Scientist: Which surface of the target does this binder cover?

Colleague: A mostly hydrophobic helical face, edged with charged side chains, plus a neighbouring loop and the start of another helix. The target is a response regulator receiver domain-containing protein from Salinimicrobium.

Scientist: Here is the target sequence: MNTDVVIIDDDAVVLFLHKILVEKSPLSSALFCFDNGNDAYSYLCNRTTNEPLLVLLDINMPGMSGWDLLDKISQEQCDNNVWVVMVTSSINSSDKERAAKYSRVIEYLEKPLSKEACETLHSRVQHLLHS

And the starting 91-residue minibinder: SKEEEVERKVEEFREEVLKLYKENELTEEGIAKILRRVLRGSKDDKKEEYIEEFAKNVAQVLKEGLTEEEMEEKVEEIVQDAKIIIDALVD

Computed backbone of the complex, before any changes:
Amino acid sequence: MNTDVVIIDDDAVVLFLHKILVEKSPLSSALFCFDNGNDAYSYLCNRTTNEPLLVLLDINMPGMSGWDLLDKISQEQCDNNVWVVMVTSSINSSDKERAAKYSRVIEYLEKPLSKEACETLHSRVQHLLHS
Amino acid sequence: SKEEEVERKVEEFREEVLKLYKENELTEEGIAKILRRVLRGSKDDKKEEYIEEFAKNVAQVLKEGLTEEEMEEKVEEIVQDAKIIIDALVD
Repeated sequence: MNTDVVIIDDDAVVLFLHKILVEKSPLSSALFCFDNGNDAYSYLCNRTTNEPLLVLLDINMPGMSGWDLLDKISQEQCDNNVWVVMVTSSINSSDKERAAKYSRVIEYLEKPLSKEACETLHSRVQHLLHS
Repeated sequence: SKEEEVERKVEEFREEVLKLYKENELTEEGIAKILRRVLRGSKDDKKEEYIEEFAKNVAQVLKEGLTEEEMEEKVEEIVQDAKIIIDALVD
């Protein structure tokens, strides 16, 4: 089962580190990177494949924030099998509770991600696709 | 163990970065050179891509005119970021 991965983070170093982690994990079959929410949203709106999609979404971005993008994804009638991992530089309970209200959000993690996090996410996505 | 090898390489990277910093040679080419040396044993086909892209991204951040205190904190961040690359490429 092929899963597409989208990484969205305005920090070029973080974006690159997460690219490496995803490329070295079983999670990636096709990987797309965006440094802003508007370009990411354009990709999501124009996506024509039925492949499952996992979005690694930074919360704090200038302009369109991760929350703004998450709202757009949740309000649009986007393709099924789009799952979101919210990623933050600092964990807090308020943001965790907010993230939990979105049915597409499967995880809330502190950046940078770990190799183990990518393996766990792979298992989670495979489980969701077969349930 | 792989963890011990990664930590040795991370410490080697740290020592060399600090040396370049003190010599005012902390440049894209300098960072790439250190990583190539630290990772000489890796046969991963993405090794050069990762090294070059990391060095480019870090060098761009260093151009932002940081204070000495900010620069010292940034050097440690560079080392921790490099640990991810080193861990990914050590077999």

Colleague: All the structures and outcomes here are computed, not measured. The binder uses mainly its third and fourth helices to cover the target's Phe16, Leu17, Ile20 and Leu21. Each round mutates the parent, meaning the best design so far.

Scientist: If Y50M were built, would it beat the parent?

Colleague: Probably not; it is predicted to fall far short. The binder's Tyr50, in helix 3, lies against the target's Phe16, Ile20 and Lys24 and hydrogen-bonds to Glu23. Methionine has neither ring nor hydroxyl, and no reliable complex emerges.

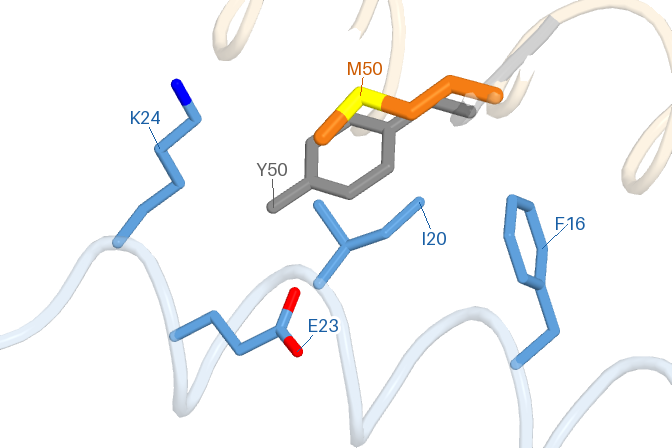
Y50M beside the target's Phe16, Ile20, Glu23 and Lys24, with the old side chain gray, the new one orange and target residues blue. Dashes in these pictures mark polar contacts in a single prediction; the text goes by what most predictions agree on, which may be fewer bonds.

Scientist: How does K46G/F54A change binding?

Colleague: It erodes predicted binding severely. Helix 3 gives up both Lys46's salt bridge to the target's Glu23 and Phe54's contact with the target's Phe16. The binder's placement becomes uncertain, and the blame can't be divided.

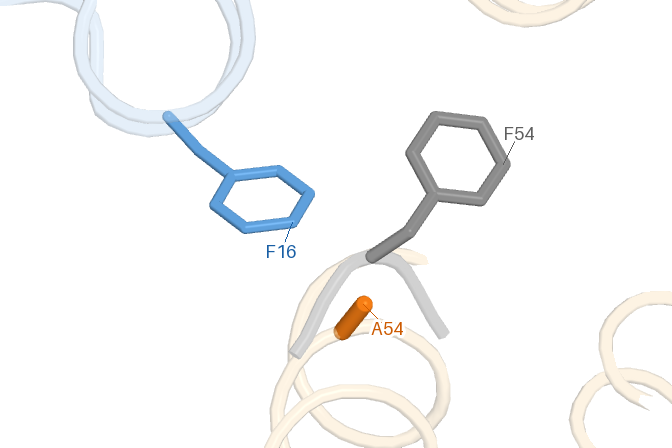
F54A near the target's Phe16, with the variant laid onto the parent's pose.

Scientist: Would you expect D81F to help engagement?

Colleague: No, predicted engagement seems unaffected. Asp81, in helix 4, rests on the target's Leu17. Phenylalanine reaches Val13 too, so extra hydrophobic contact doesn't always pay.

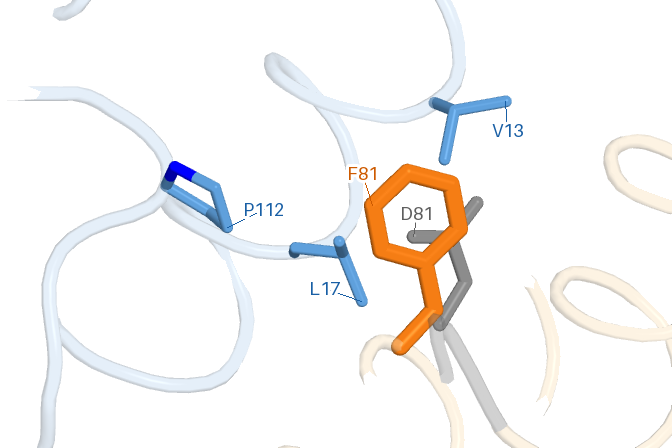
D81F with the target's Val13, Leu17 and Pro112.

Scientist: Where does E49H land relative to the parent?

Colleague: Below it, in the predictions. Glu49, in helix 3, only grazes the target's Lys19, and histidine makes no lasting contact. Perhaps the negative charge helps at a distance.

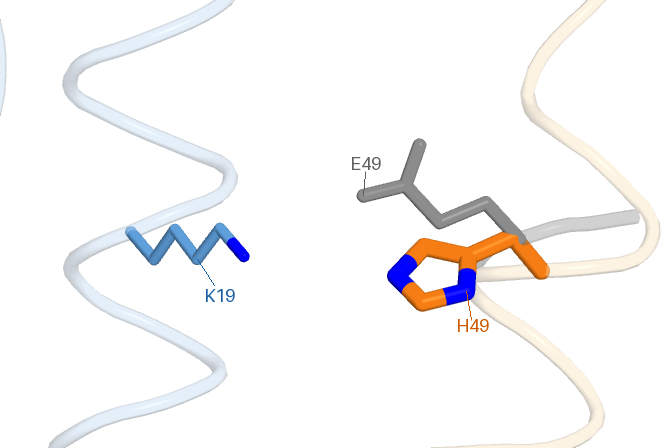
E49H with the target's Lys19.

Scientist: Is Y50H going to bind worse?

Colleague: Yes, worse is the prediction. Of tyrosine's target partners, histidine keeps only Ile20, and the binder's Lys46 loses its salt bridge. The smaller ring apparently can't span this patch.

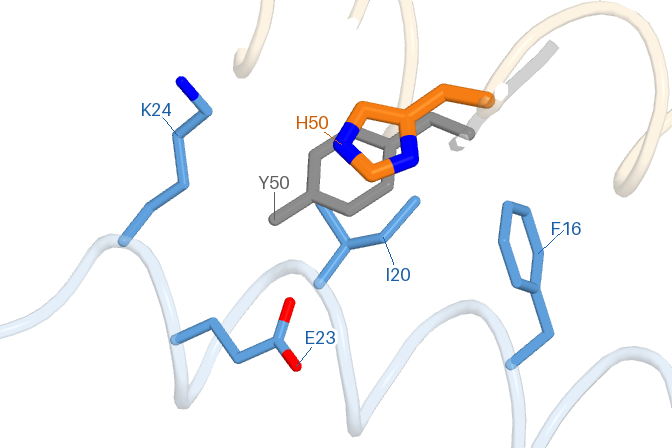
Y50H with the target's Phe16, Ile20, Glu23 and Lys24.

Scientist: Would I84V beat the parent?

Colleague: Probably not; they're expected to be even. From helix 4, valine meets the same target residues as isoleucine: Leu17, Leu21 and Pro112. The extra carbon seems dispensable.

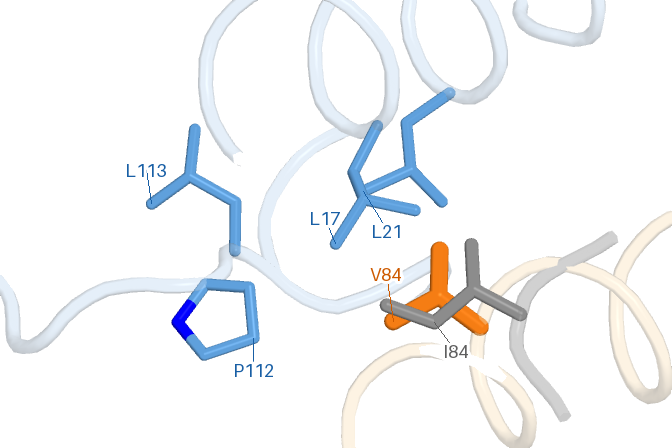
I84V with the target's Leu17, Leu21, Pro112 and Leu113.

Scientist: What does Y50S do to binding?

Colleague: It sharply weakens predicted binding, leaving no convincing pose. Serine has a hydroxyl, but is presumably too short to reach the target's Glu23 or cover Phe16 and Ile20 as tyrosine does.

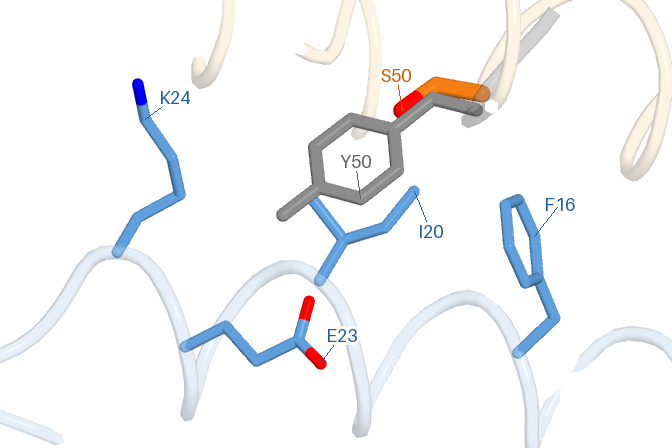
Y50S with the target's Phe16, Ile20, Glu23 and Lys24.

Scientist: Should E53M help the binder engage?

Colleague: No, it is expected to hinder engagement. Both side chains touch the target's Phe16 from helix 3, so packing doesn't explain it. Losing a negative charge near the target's Lys19 might.

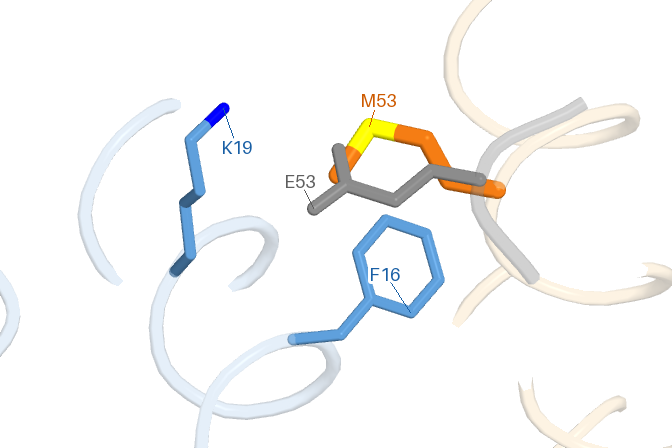
E53M with the target's Phe16 and Lys19.

Scientist: Where does A88K land?

Colleague: Far below the parent, with no dependable modelled pose. Ala88, in helix 4, just brushes the target's Ile20 and Lys24. Lysine probably crowds that spot and brings two positive charges together.

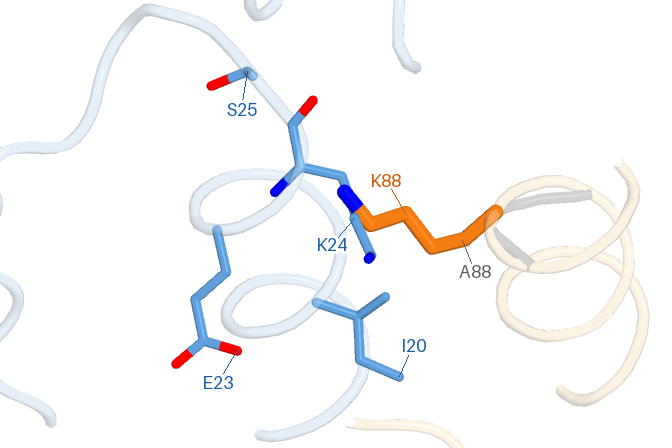
A88K laid onto the parent's pose, with the target's Ile20, Glu23, Lys24 and Ser25.

Scientist: Will A88V bind worse?

Colleague: No, it's predicted to bind better, and it becomes the parent. Valine turns alanine's glancing contact with the target's Ile20 and Lys24 into real packing. A compact, uncharged group seems to fill the gap, helped by the hydrocarbon stretch of that lysine.

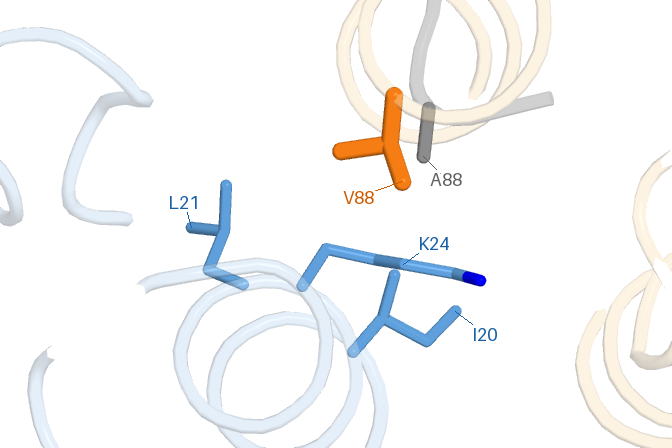
A88V with the target's Ile20, Leu21 and Lys24.

Scientist: Would adding D44K beat this parent?

Colleague: Probably not; it's expected to fall short. Asp44, in a binder loop, forms a salt bridge with the target's Lys24. Reversing the charge removes it, and the new lysine finds no stable partner.

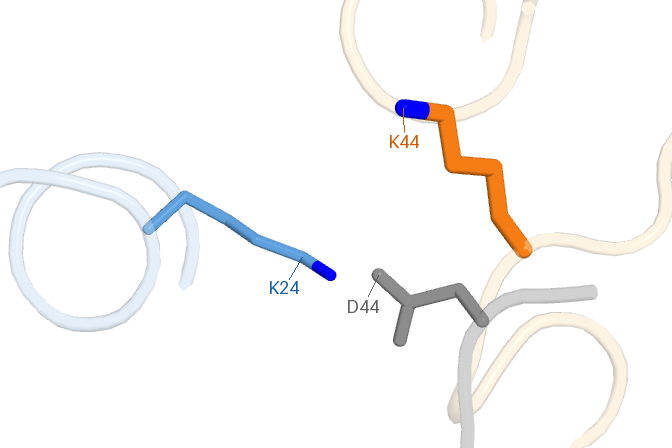
D44K with the target's Lys24.

Scientist: How does I85V affect binding?

Colleague: It boosts predicted binding and is carried forward. In this parent, helix 4's Ile85 contacts the target's Leu17, while valine contacts Ile20 instead. A smaller side chain may let the helix seat better, though the contacts alone don't explain the gain.

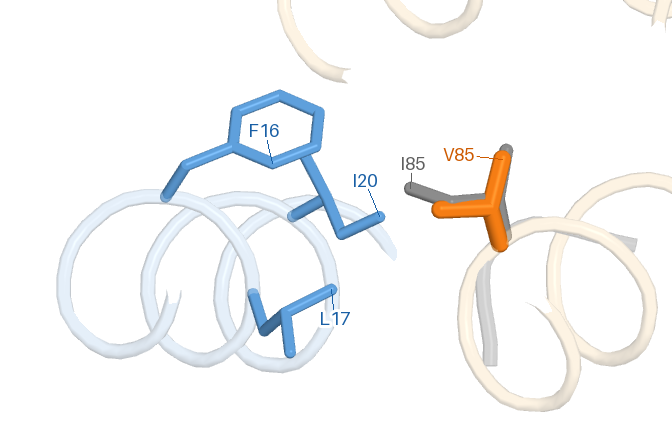
I85V with the target's Phe16, Leu17 and Ile20.

Scientist: Would you expect V58T to help?

Colleague: No, modelled engagement hardly changes. Either residue only skims the target's Val13 from helix 3, which may be why a polar group of similar shape is tolerated.

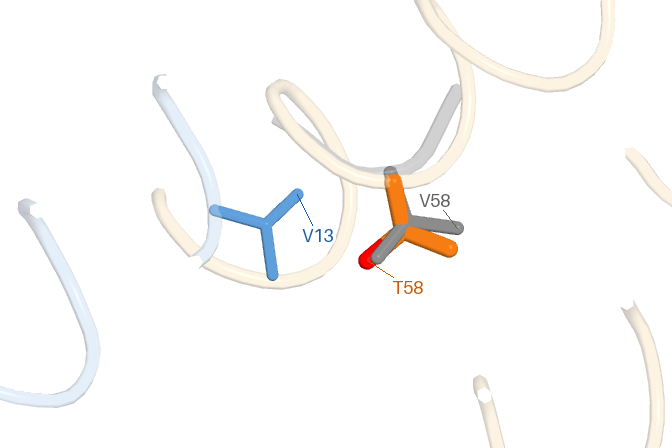
V58T with the target's Val13.

Scientist: Where does F54W/V85A fall?

Colleague: Far below the parent, by prediction. Tryptophan keeps the target's Phe16 but loses Leu17, alanine only grazes Leu17 and Ile20, and the binder's Val88 slips off Ile20. The hydrophobic centre seems to fit less well despite new contacts elsewhere, but either mutation could be responsible.

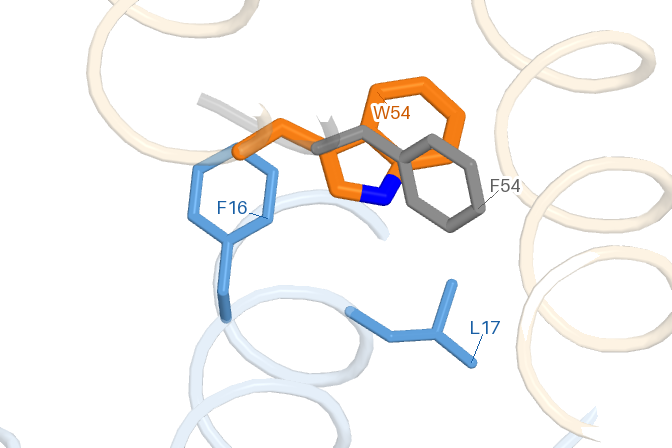
F54W with the target's Phe16 and Leu17.

Scientist: Is D91N going to bind worse?

Colleague: No, about equally in the model. This is the binder's C-terminal residue, and neither version holds on to the target.

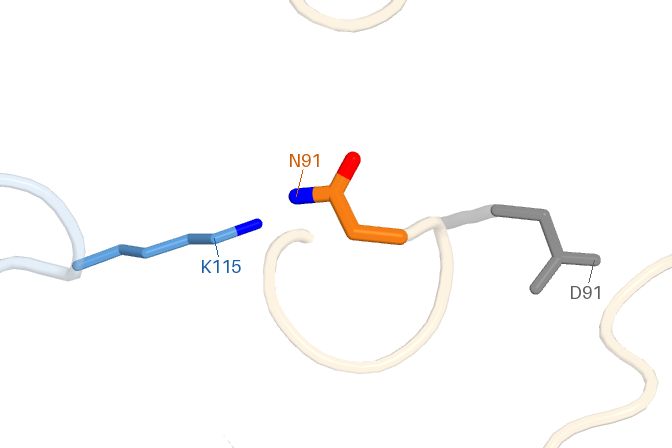
D91N with the target's Lys115.

Scientist: Would D45N outdo the parent?

Colleague: Probably not; a tie is predicted. Unlike its loop neighbour Asp44, the binder's Asp45 has no persistent target partner, and neither does asparagine, so that charge appears expendable.

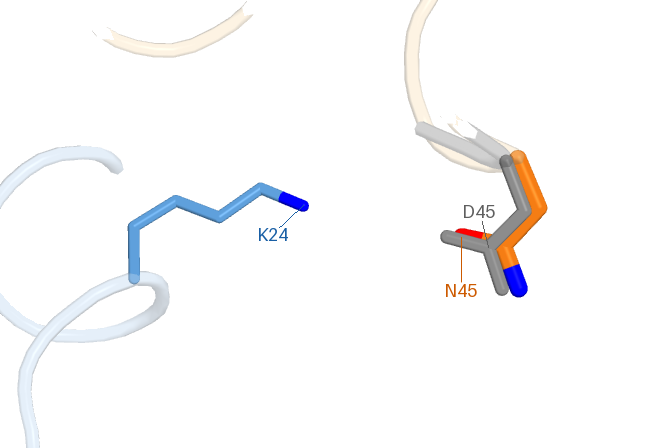
D45N with the target's Lys24.

Scientist: What does N57A do?

Colleague: It leaves predicted binding as is. Alanine, like asparagine, sits against the target's Ala12 and Val13 from helix 3, suggesting the amide adds little.

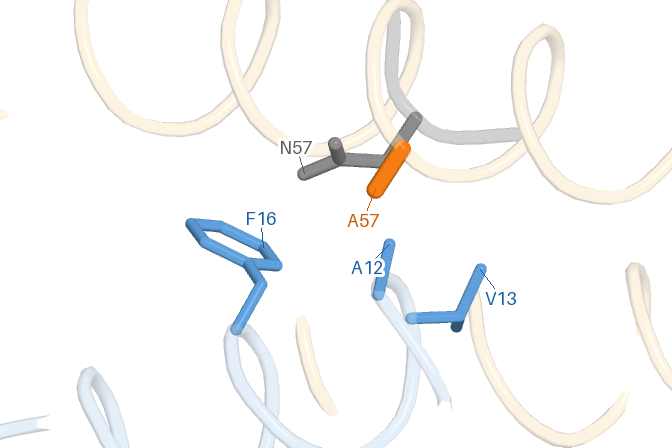
N57A with the target's Ala12, Val13 and Phe16.

Scientist: Should Y50E/I84P help engagement?

Colleague: No, it should hinder it badly; the prediction settles on no clear pose. Glutamate replaces tyrosine's ring with a negative charge near the target's Glu23, while proline may distort helix 4 where it meets the target's Leu17, Leu21 and Pro112. Their effects can't be separated.

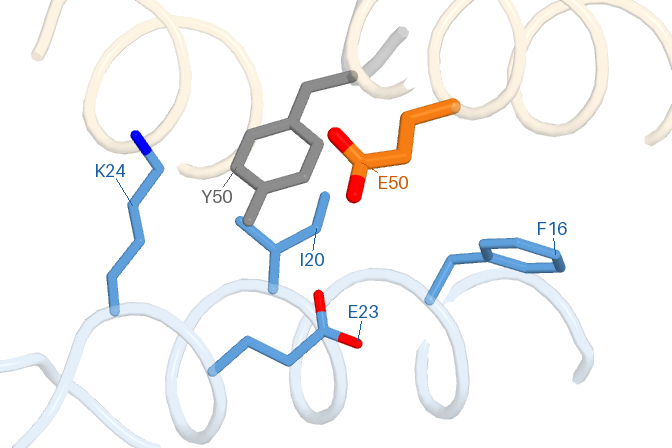
Y50E with the target's Phe16, Ile20, Glu23 and Lys24.

Scientist: Where does N57L/A82G land?

Colleague: Above the parent in predicted binding, so both mutations stay. Leucine keeps the target's Ala12 and Val13 and adds Phe16, while position 82, in helix 4, makes no lasting contact either way. The binder's Val88 gains the target's Leu21, though Val85 leaves Ile20 and Glu53 loses a salt bridge to Lys19. Leucine's wider hydrophobic reach is a plausible cause, but no round isolates it.

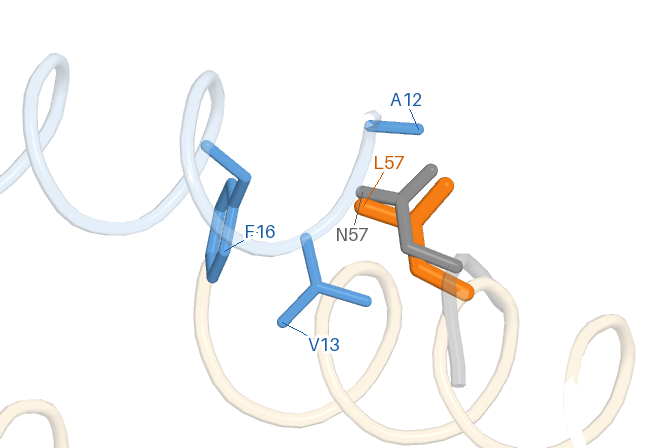
N57L with the target's Ala12, Val13 and Phe16.

Scientist: Which design is best overall?

Colleague: The one carrying N57L/A82G/I85V/A88V. It is predicted to bind far better than the start, with a confidently modelled interface. Its sequence is: SKEEEVERKVEEFREEVLKLYKENELTEEGIAKILRRVLRGSKDDKKEEYIEEFAKLVAQVLKEGLTEEEMEEKVEEIVQDGKIVIDVLVD

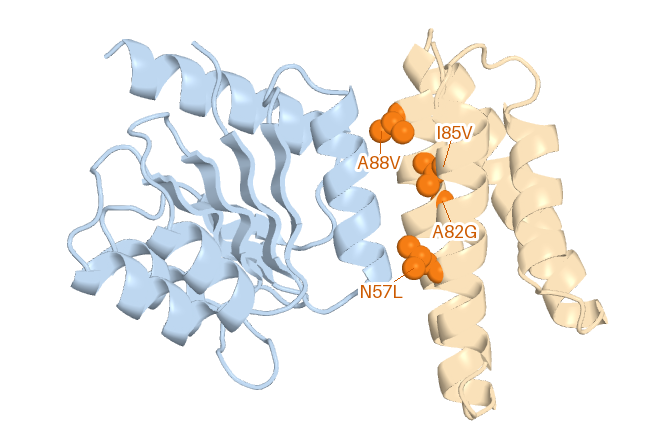
The final complex, with the target pale blue, the binder pale orange and side chains that differ from the start as orange spheres.

Scientist: So what does this target want from a binder?

Colleague: The predictions favor close hydrophobic cover with complementary charges around it. On helix 3, they favor Tyr50, whose ring spans the target's Phe16, Ile20 and Lys24 while its hydroxyl reaches Glu23. The best design also has Phe54 over the target's Phe16 and Leu17, and Leu57 over Ala12, Val13 and Phe16, though neither position's gain or loss of bulk is clearly decisive in a single mutation.

On helix 4, they favor compact branched side chains: isoleucine or valine at 84 against the target's Leu17, Leu21 and Pro112, valine at 85, and valine at 88 against Ile20, Leu21 and Lys24. At the edge, they favor the binder's Asp44 facing the target's Lys24, and Glu49 and Glu53 near its Lys19. Binder positions 45, 58, 81 and 91 tolerate the changes tried.

They argue against replacing Tyr50, giving up those three acidic residues, or pointing a lysine at the target's Lys24. Changing Phe54 or putting proline at 84 also looks risky, though that evidence comes only from paired mutations.